# Mutating a nanobody against a RelE/ParE family toxin

The starting design is a nanobody that rests its CDR2 loop against a helical face of the target and runs CDR3 along a neighboring strand. The target is a type II toxin-antitoxin system RelE/ParE family toxin from Bacteroidota, or possibly one domain of it.

Target: MKRYTVVVSQTAERELSKLPARTVERIINVLKSLEQNPRPVSCRKLKGYKNLWRFRIGDYRVIYSIDDIILLVDVREAGHRKDIYNKL

Starting nanobody: QVQLQESGGGLVQAGGSLRLSCAASGSTSSIKSTGWYRQAPGKEREQVAGITSGGLTMYADSVKGRFTISRDNDTVYLQMNSLKPEDTAVYYCAASPEYMILSEGRYEYWGQGTQVTVSS

Structure prediction before any mutation:
Amino acid sequence: MKRYTVVVSQTAERELSKLPARTVERIINVLKSLEQNPRPVSCRKLKGYKNLWRFRIGDYRVIYSIDDIILLVDVREAGHRKDIYNKL
Amino acid sequence: QVQLQESGGGLVQAGGSLRLSCAASGSTSSIKSTGWYRQAPGKEREQVAGITSGGLTMYADSVKGRFTISRDNDTVYLQMNSLKPEDTAVYYCAASPEYMILSEGRYEYWGQGTQVTVSS
């Protein structure tokens, strides 16, 4: 069974580095699961955007894109729900 | 134009420690992430740990709490404590110009590997 490659954008890397370590660990666990299933029932496609998806960990949100041709999940942004929606 | 050289492998008794080093040379300013991988005989290669140039780290569940990845300039280290026989494998260093901390399929540069053997 093919697995997706999960990469983190420069923006998302900076944002994740600012979050509490416990929250980052929880986010990383979900990102690992995206390697096998990039569209779990717990995620949501964002309307009004081309191919952006979201999952939530407490008050934090993670935005990612999926490319099924090259099997790539690209983590675009991560942060508190107030902050991440202002950036979009 | 990046070369990676692992060192620090060897034979150790269970419960012991080893520190692996991955020295990068060449166009090293392009590296955004470095990962440690391992492959035991008859098993698929698996990611052990990863680190980005900004310091974001990741660990496989099987090594969390026992292994620590760190970076000092162009050298990435893997401190392996409380070693178990199941940690026996060839350990590979890999590097990417992308922030790739979870998956092996996109790493452009690979070292030749260093053997770690943990006896009971």
């Amino acid at each position: 069974m093919k697995r997706y490659t999960v990469v983190v954008s420069q923006t998302a890397e900076r944002e994740l580095s600012k979050l509490p370590a416990r929250t980052v660990e929880r986010i990383i666990n979900v990102l690992k699961s995206l390697e096998q299933n990039p569209r779990p029932v717990s995620c949501r496609k964002l309307k009004g955007y081309k191919n952006l998806w979201r999952f939530r960990i407490g008050d934090y949100r993670v935005i990612y894109s999926i490319d099924d041709i090259i099997l790539l999940v690209d983590v675009r942004e991560a942060g508190h729900r107030k902050d991440i929606y202002n950036k979009l | 134009q990046v070369q990676l050289q692992e060192s620090g492998g060897g034979l150790v008794q269970a419960g012991g420690s080893l520190r692996l080093s991955c020295a990068a040379s060449g166009s090293t300013s392009s590296i955004k992430s470095t990962g440690w991988y391992r492959q035991a005989p008859g098993k698929e290669r698996e990611q052990v740990a990863g680190i980005t140039s900004g310091g974001l780290t990741m660990y496989a569940d099987s090594v969390k709490g026992r292994f620590t990845i760190s970076r000092d300039n162009d050298t990435v280290y893997l401190q392996m404590n409380s070693l178990k026989p199941e940690d026996t494998a060839v350990y590979y260093c890999a590097a990417s110009p992308e922030y790739m901390i979870l998956s092996e399929g996109r790493y452009e540069y690979w070292g030749q590997g260093t053997q770690v053997t943990v006896s009971s």

Numbering is sequential along each chain, without an antibody scheme. CDR2 touches target E13, L16 and K32, CDR3 follows target T5 to V8, and framework K64 forms a salt bridge with target E25.

All structures and binding changes here are computed, and none is measured. Mutations are always in the binder, and each design is compared with the baseline, the best design so far.

## 1. M100Y

CDR3's M100 lies against target T5 and V7; what does an aromatic ring do there? The mutation is predicted to be neutral. Y100 keeps both contacts, suggesting that this strand surface accepts either side chain. The baseline stays.

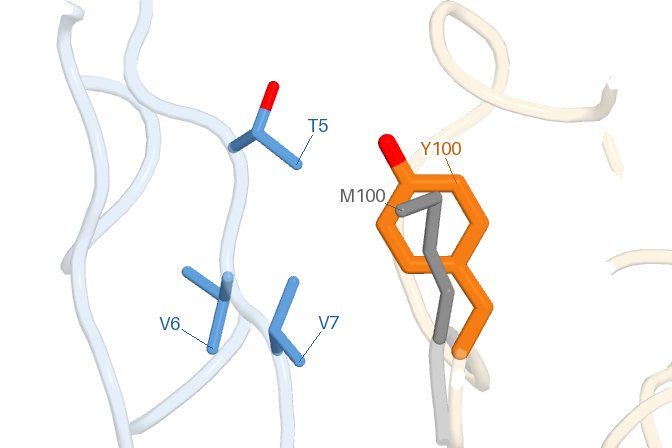
M100Y beside target T5, V6 and V7, with the old side chain gray, the new one orange and target residues blue. Each close-up shows one of several predicted models, with close polar atoms joined by dashes; the text goes by what most predictions agree on, which may be fewer bonds.

## 2. L56K + M100Q

Can polar residues replace CDR2's L56, which touches target L16, and M100, which covers target T5 and V7? Predicted affinity decreases sharply. No reliable pose emerges, perhaps because two hydrophobic contacts are disturbed at once.

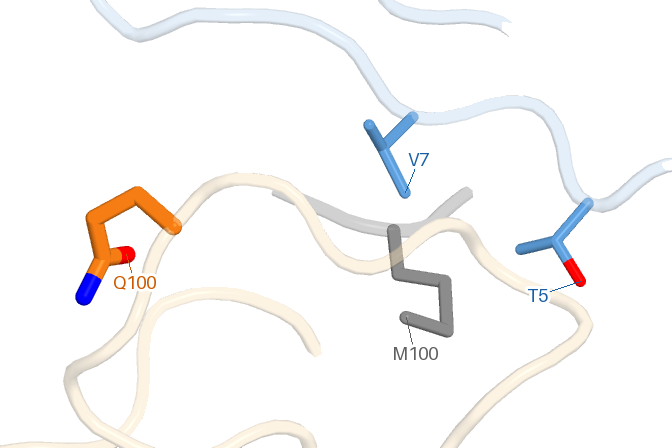
M100Q near target T5 and V7, laid onto the baseline pose.

## 3. L56H

What if histidine alone replaces L56 against target L16? This is expected to hurt badly, and the binder's placement becomes uncertain. A rigid, polar ring probably fits this spot less well than a branched aliphatic side chain.

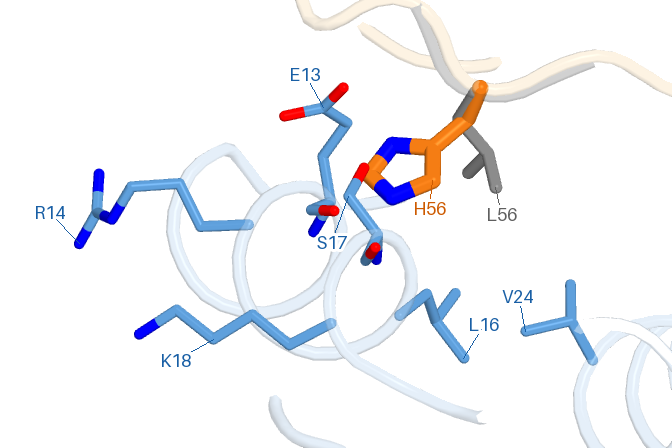
L56H near target E13, L16, S17 and V24, laid onto the baseline pose.

## 4. L56F + S103T

L56 touches target L16, while CDR3's S103 touches target T5 and hydrogen-bonds to the V6 backbone; can both grow? Computed binding goes down. Without a dependable pose, neither the ring nor the added methyl can be singled out.

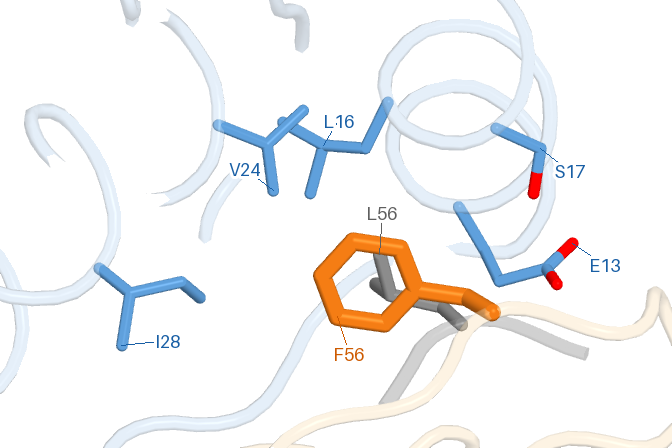
L56F near target E13, L16, S17, V24 and I28.

## 5. M100R + S103T

What happens when both M100, on target T5 and V7, and S103, bonded to target V6, change? The pair is computed to be unfavorable. R100 only grazes T5 and V7, and T103 skims target T5, V6 and E35 without the hydrogen bond, suggesting a looser hold on the strand.

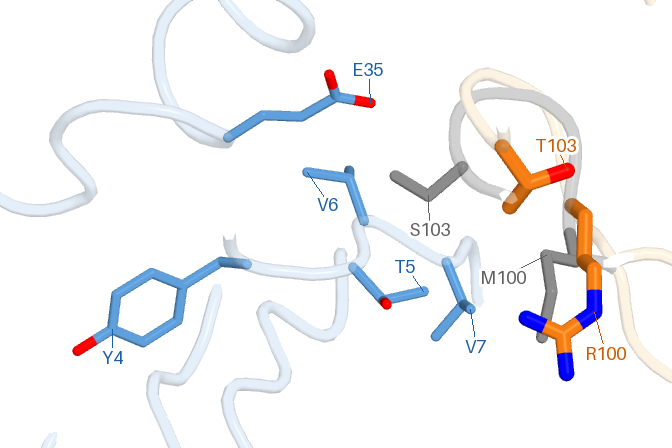
M100R and S103T beside target T5, V6, V7 and E35.

## 6. I101L + S103T

CDR3's I101 contacts target V8 and I28; how does its isomer fare alongside threonine at the V6-bonded S103? Predicted affinity decreases. L101 keeps V8 but loses I28, and T103 touches target T5 without bonding to V6. Either loss could contribute.

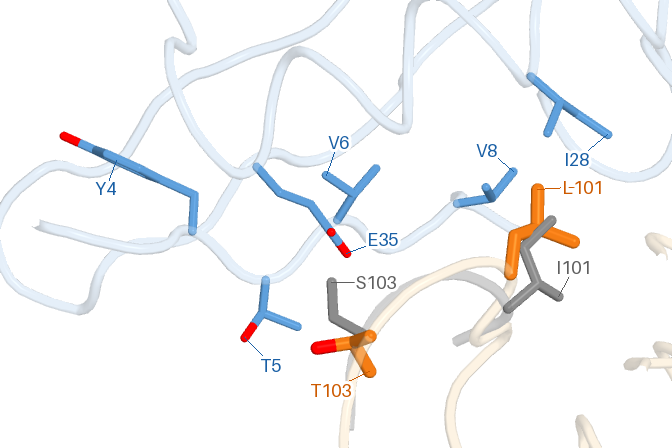
I101L and S103T near target T5, V6, V8 and I28.

## 7. L56F + R106N

CDR3's R106 rests on target T5 and hydrogen-bonds to the I70 backbone; what if it shortens while L56, on target L16, becomes aromatic? The combination is predicted to be strongly deleterious. No pose is trustworthy, so lost reach at 106 and crowding at 56 remain guesses.

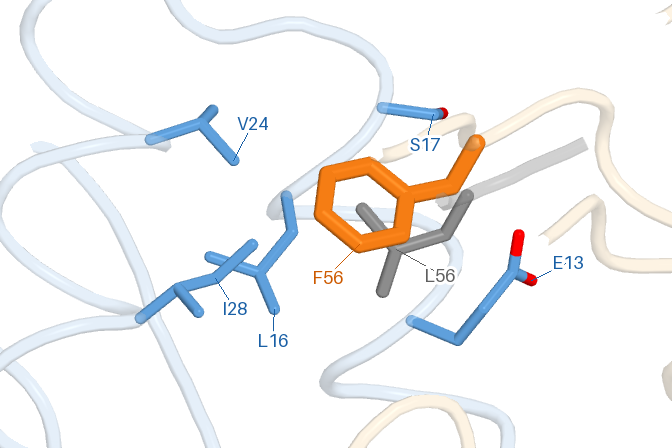
L56F beside target E13, L16, S17, V24 and I28.

## 8. T52D

CDR2's T52 touches and hydrogen-bonds to target E13; can aspartate stand in? Computed binding goes down steeply, and the pose is unresolved. The likely cause is replacing a hydrogen-bond donor with a negative charge beside glutamate.

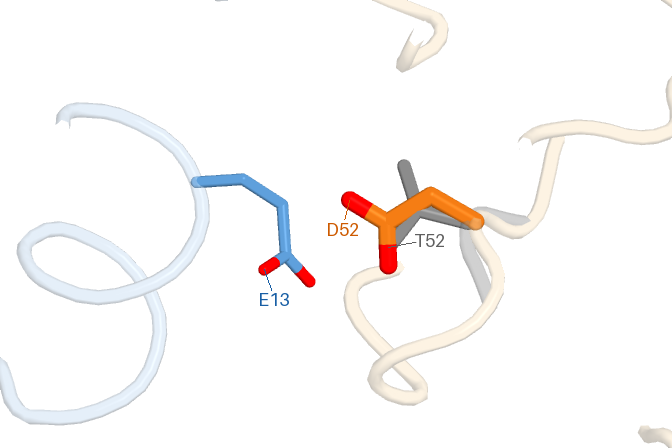
T52D near target E13, laid onto the baseline pose.

## 9. G54S + R106Y

CDR2's G54 grazes target E13 and S17, and R106 reaches target T5 and I70; what do serine and tyrosine bring? Together they are expected to hurt. S54 hydrogen-bonds to E13, and Y106 lies on target T5 and V7 without the I70 bond. Binder M100 moves from V7 toward target V8 and E13, while binder Y99 loses its backbone hydrogen bond to V8. These losses may outweigh the gains.

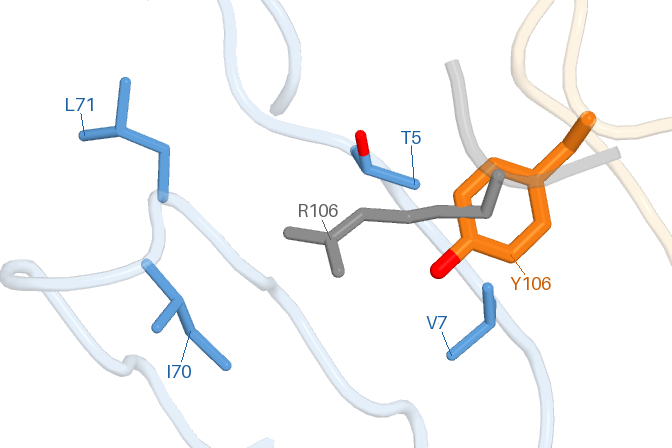
R106Y near target T5, V7, I70 and L71.

## 10. M58Q + S103T

What follows from changing CDR2's M58, against target K32, together with S103, bonded to target V6? Predicted affinity stays about level. Q58 contacts target I28, T103 only brushes target E35, and binder I101 leaves target V8. Gains and losses may cancel, and the baseline stays.

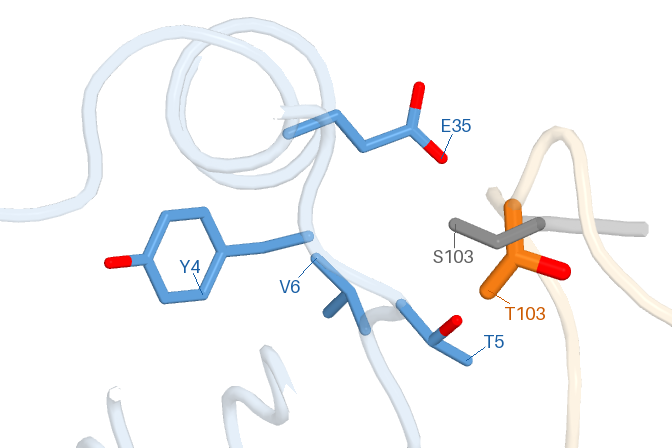
S103T near target Y4, T5, V6 and E35.

## 11. G54K + R106Y

Can G54, near target E13 and S17, take lysine while tyrosine replaces R106 at target T5 and I70? This is computed to be highly unfavorable, with no settled pose. Design 9 differs only in having serine at 54, so lysine may be too long here despite its complementary charge.

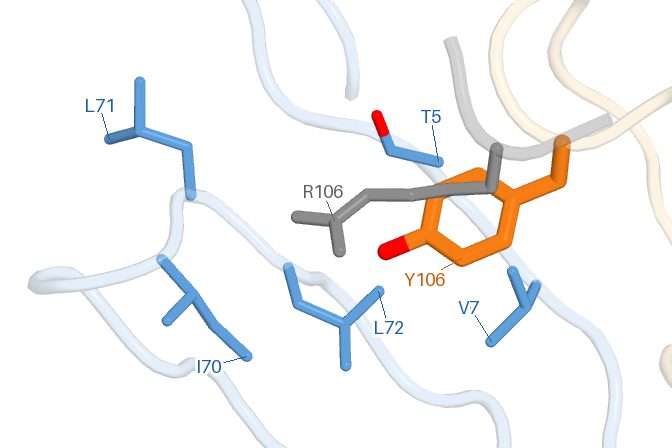
R106Y beside target T5, V7, I70, L71 and L72.

## 12. L56F + L102Y

L56 meets target L16, and CDR3's L102 nestles against target V6, L31 and K32; do rings suit both sites? Predicted affinity decreases greatly. Crowding is plausible, but the uncertain pose cannot show where.

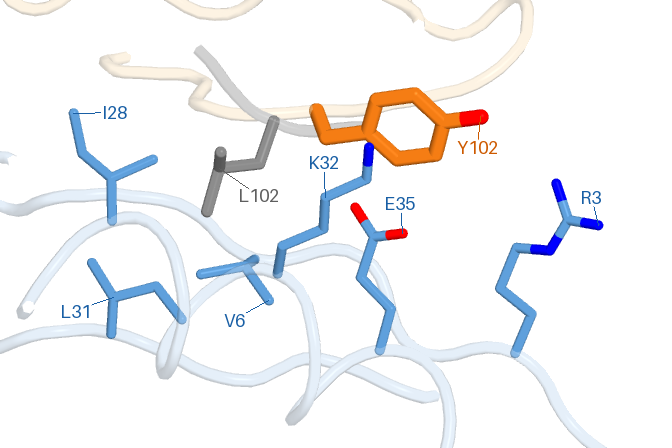
L102Y near target V6, I28, L31, K32 and E35.

## 13. T52H + M58L

T52 bonds to target E13 and M58 touches target K32; how do histidine and leucine compare? The pair is predicted to be beneficial and becomes the baseline. H52 keeps the E13 bond, and L58 settles on target I28, a plausible hydrophobic match, though neither mutation is isolated.

Elsewhere, binder E98 takes over target V7 from M100, and I101 trades target V8 for V6. Binder D61 comes close to the like-charged target E25.

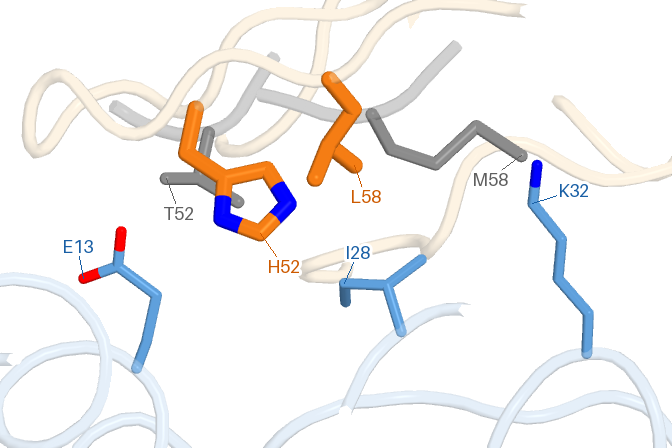
T52H and M58L near target E13, I28 and K32.

## 14. G105D

CDR3's G105 has no steady target contact; what does aspartate do there? Computed binding goes down sharply, and no reliable pose remains. The contacts offer no explanation, although losing glycine's flexibility might strain this loop.

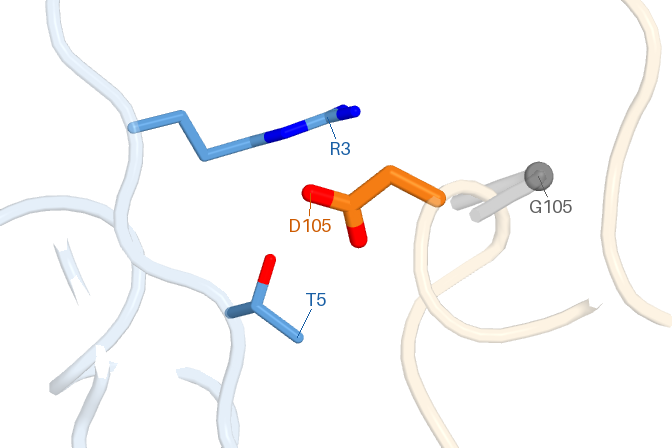
G105D near target R3 and T5, laid onto the baseline pose.

## 15. K32G + L56F

The binder's own K32, in CDR1, grazes target Q10, and L56 now lightly touches target E13, L16, S17 and V24; can one shrink as the other grows? This is expected to hurt severely, leaving the pose undetermined. Every F56 design so far loses predicted affinity, which casts suspicion on the ring, but each includes another mutation.

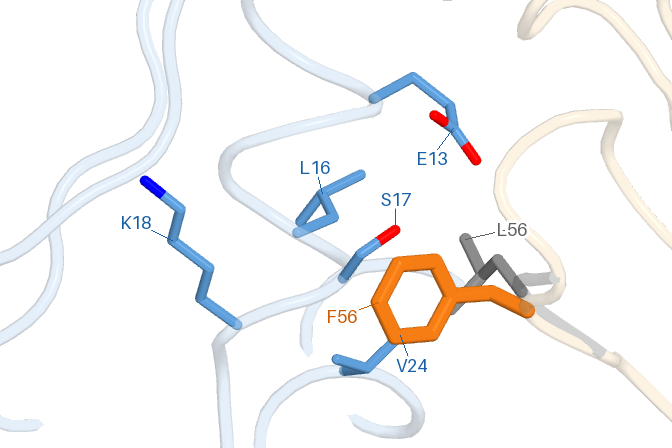
L56F near target E13, L16, S17 and V24, laid onto the baseline pose.

## 16. G54N + Y99L

CDR3's Y99 touches target V8, Q10 and E13 and pairs with the V8 backbone; what if it changes along with G54, near target E13 and S17? The result is predicted to be very deleterious. With no dependable pose, lost aromatic surface and a constrained CDR2 are both possible causes.

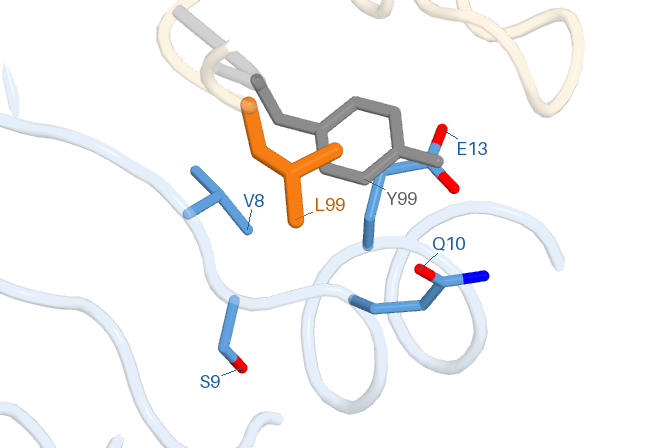
Y99L near target V8, S9, Q10 and E13, laid onto the baseline pose.

## 17. I101V + G105D

I101 now contacts target V6, L31 and K32, while G105 has no steady partner; how do valine and aspartate behave together? Predicted affinity increases, making this the baseline. The pose shifts: V101 has no steady contact, and D105 forms a salt bridge with target R3.

Binder S53 and the backbones of G54 and L56 gain hydrogen bonds to target E13, while H52 loses its own. Binder Y99 loses its V8 backbone bond, and E98 leaves target V7. Given design 14, the smaller valine probably permits a pose in which aspartate is useful.

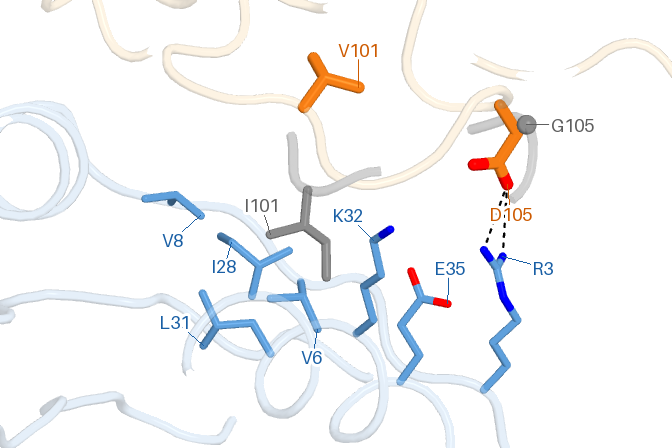
I101V and G105D near target R3, V6, L31 and K32.

## 18. S103T + R106T

S103 now only skims target R3 and E35, and R106 target T5 and V7; can both become threonine? The pair is computed to be strongly unfavorable, and the placement turns uncertain. Such light contacts do not explain it; two beta-branched residues might distort CDR3.

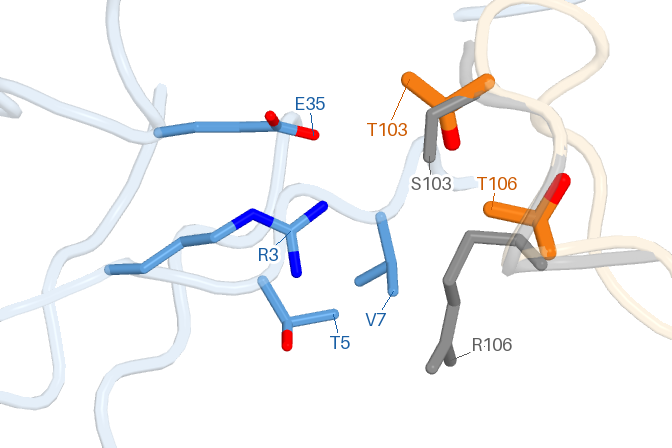
S103T and R106T near target R3, T5, V7 and E35, laid onto the baseline pose.

## 19. H52T

H52 touches target E13 without a hydrogen bond; what does restoring threonine do? Computed binding goes up, and the mutation is kept. T52 bonds to E13, and binder Y99 gains contact with it, although L56 loses its backbone bond to E13 and M100 leaves target I28. The small hydroxyl side chain apparently suits the shifted pose better.

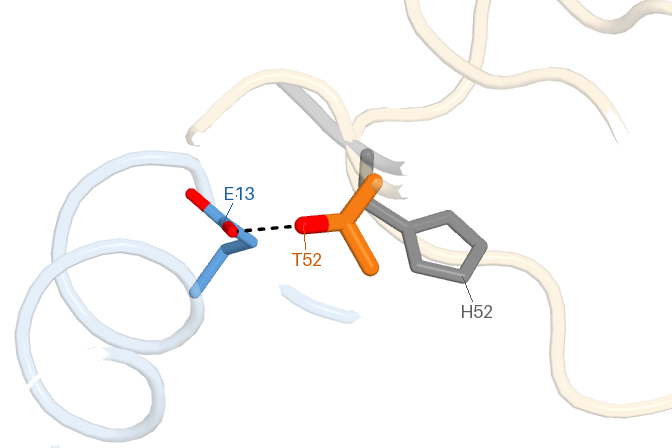
H52T beside target E13.

## What this target wants from a binder

Design 19 is the best overall, carrying M58L, I101V and G105D. Its modelled interface is confident, and its predicted affinity is far above that of the start.

Final nanobody: QVQLQESGGGLVQAGGSLRLSCAASGSTSSIKSTGWYRQAPGKEREQVAGITSGGLTLYADSVKGRFTISRDNDTVYLQMNSLKPEDTAVYYCAASPEYMVLSEDRYEYWGQGTQVTVSS

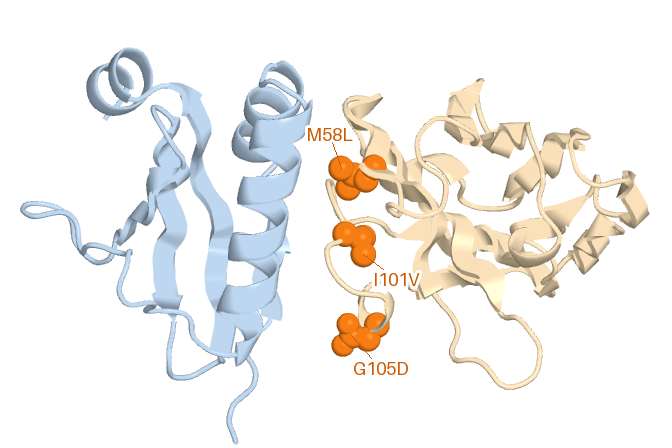
The whole final complex, with the target pale blue, the binder pale orange and side chains that differ from the start as orange spheres.

The predictions favor small hydrogen-bond donors around target E13, supplied by binder T52, S53 and the G54 backbone. They also favor aliphatic cover for the helices: binder L56 on target S17 and V24, L58 on I28, and L102 on V6, V8, I28 and L31. Binder Y99 lays its ring by target S9, Q10 and E13, and M100 covers target V8, E13 and L16.

Polar and charged partners complete the interface. Binder K64 pairs with target E25, S103 with target E35, and D105, when accompanied by V101, with target R3. Binder R106 rests on target T5.

The predictions argue against an acid at binder position 52, lysine at 54, histidine at 56, and D105 with I101 retained. Other replacements of L56, and those of Y99, L102 and R106, also look risky, though they appear only in pairs.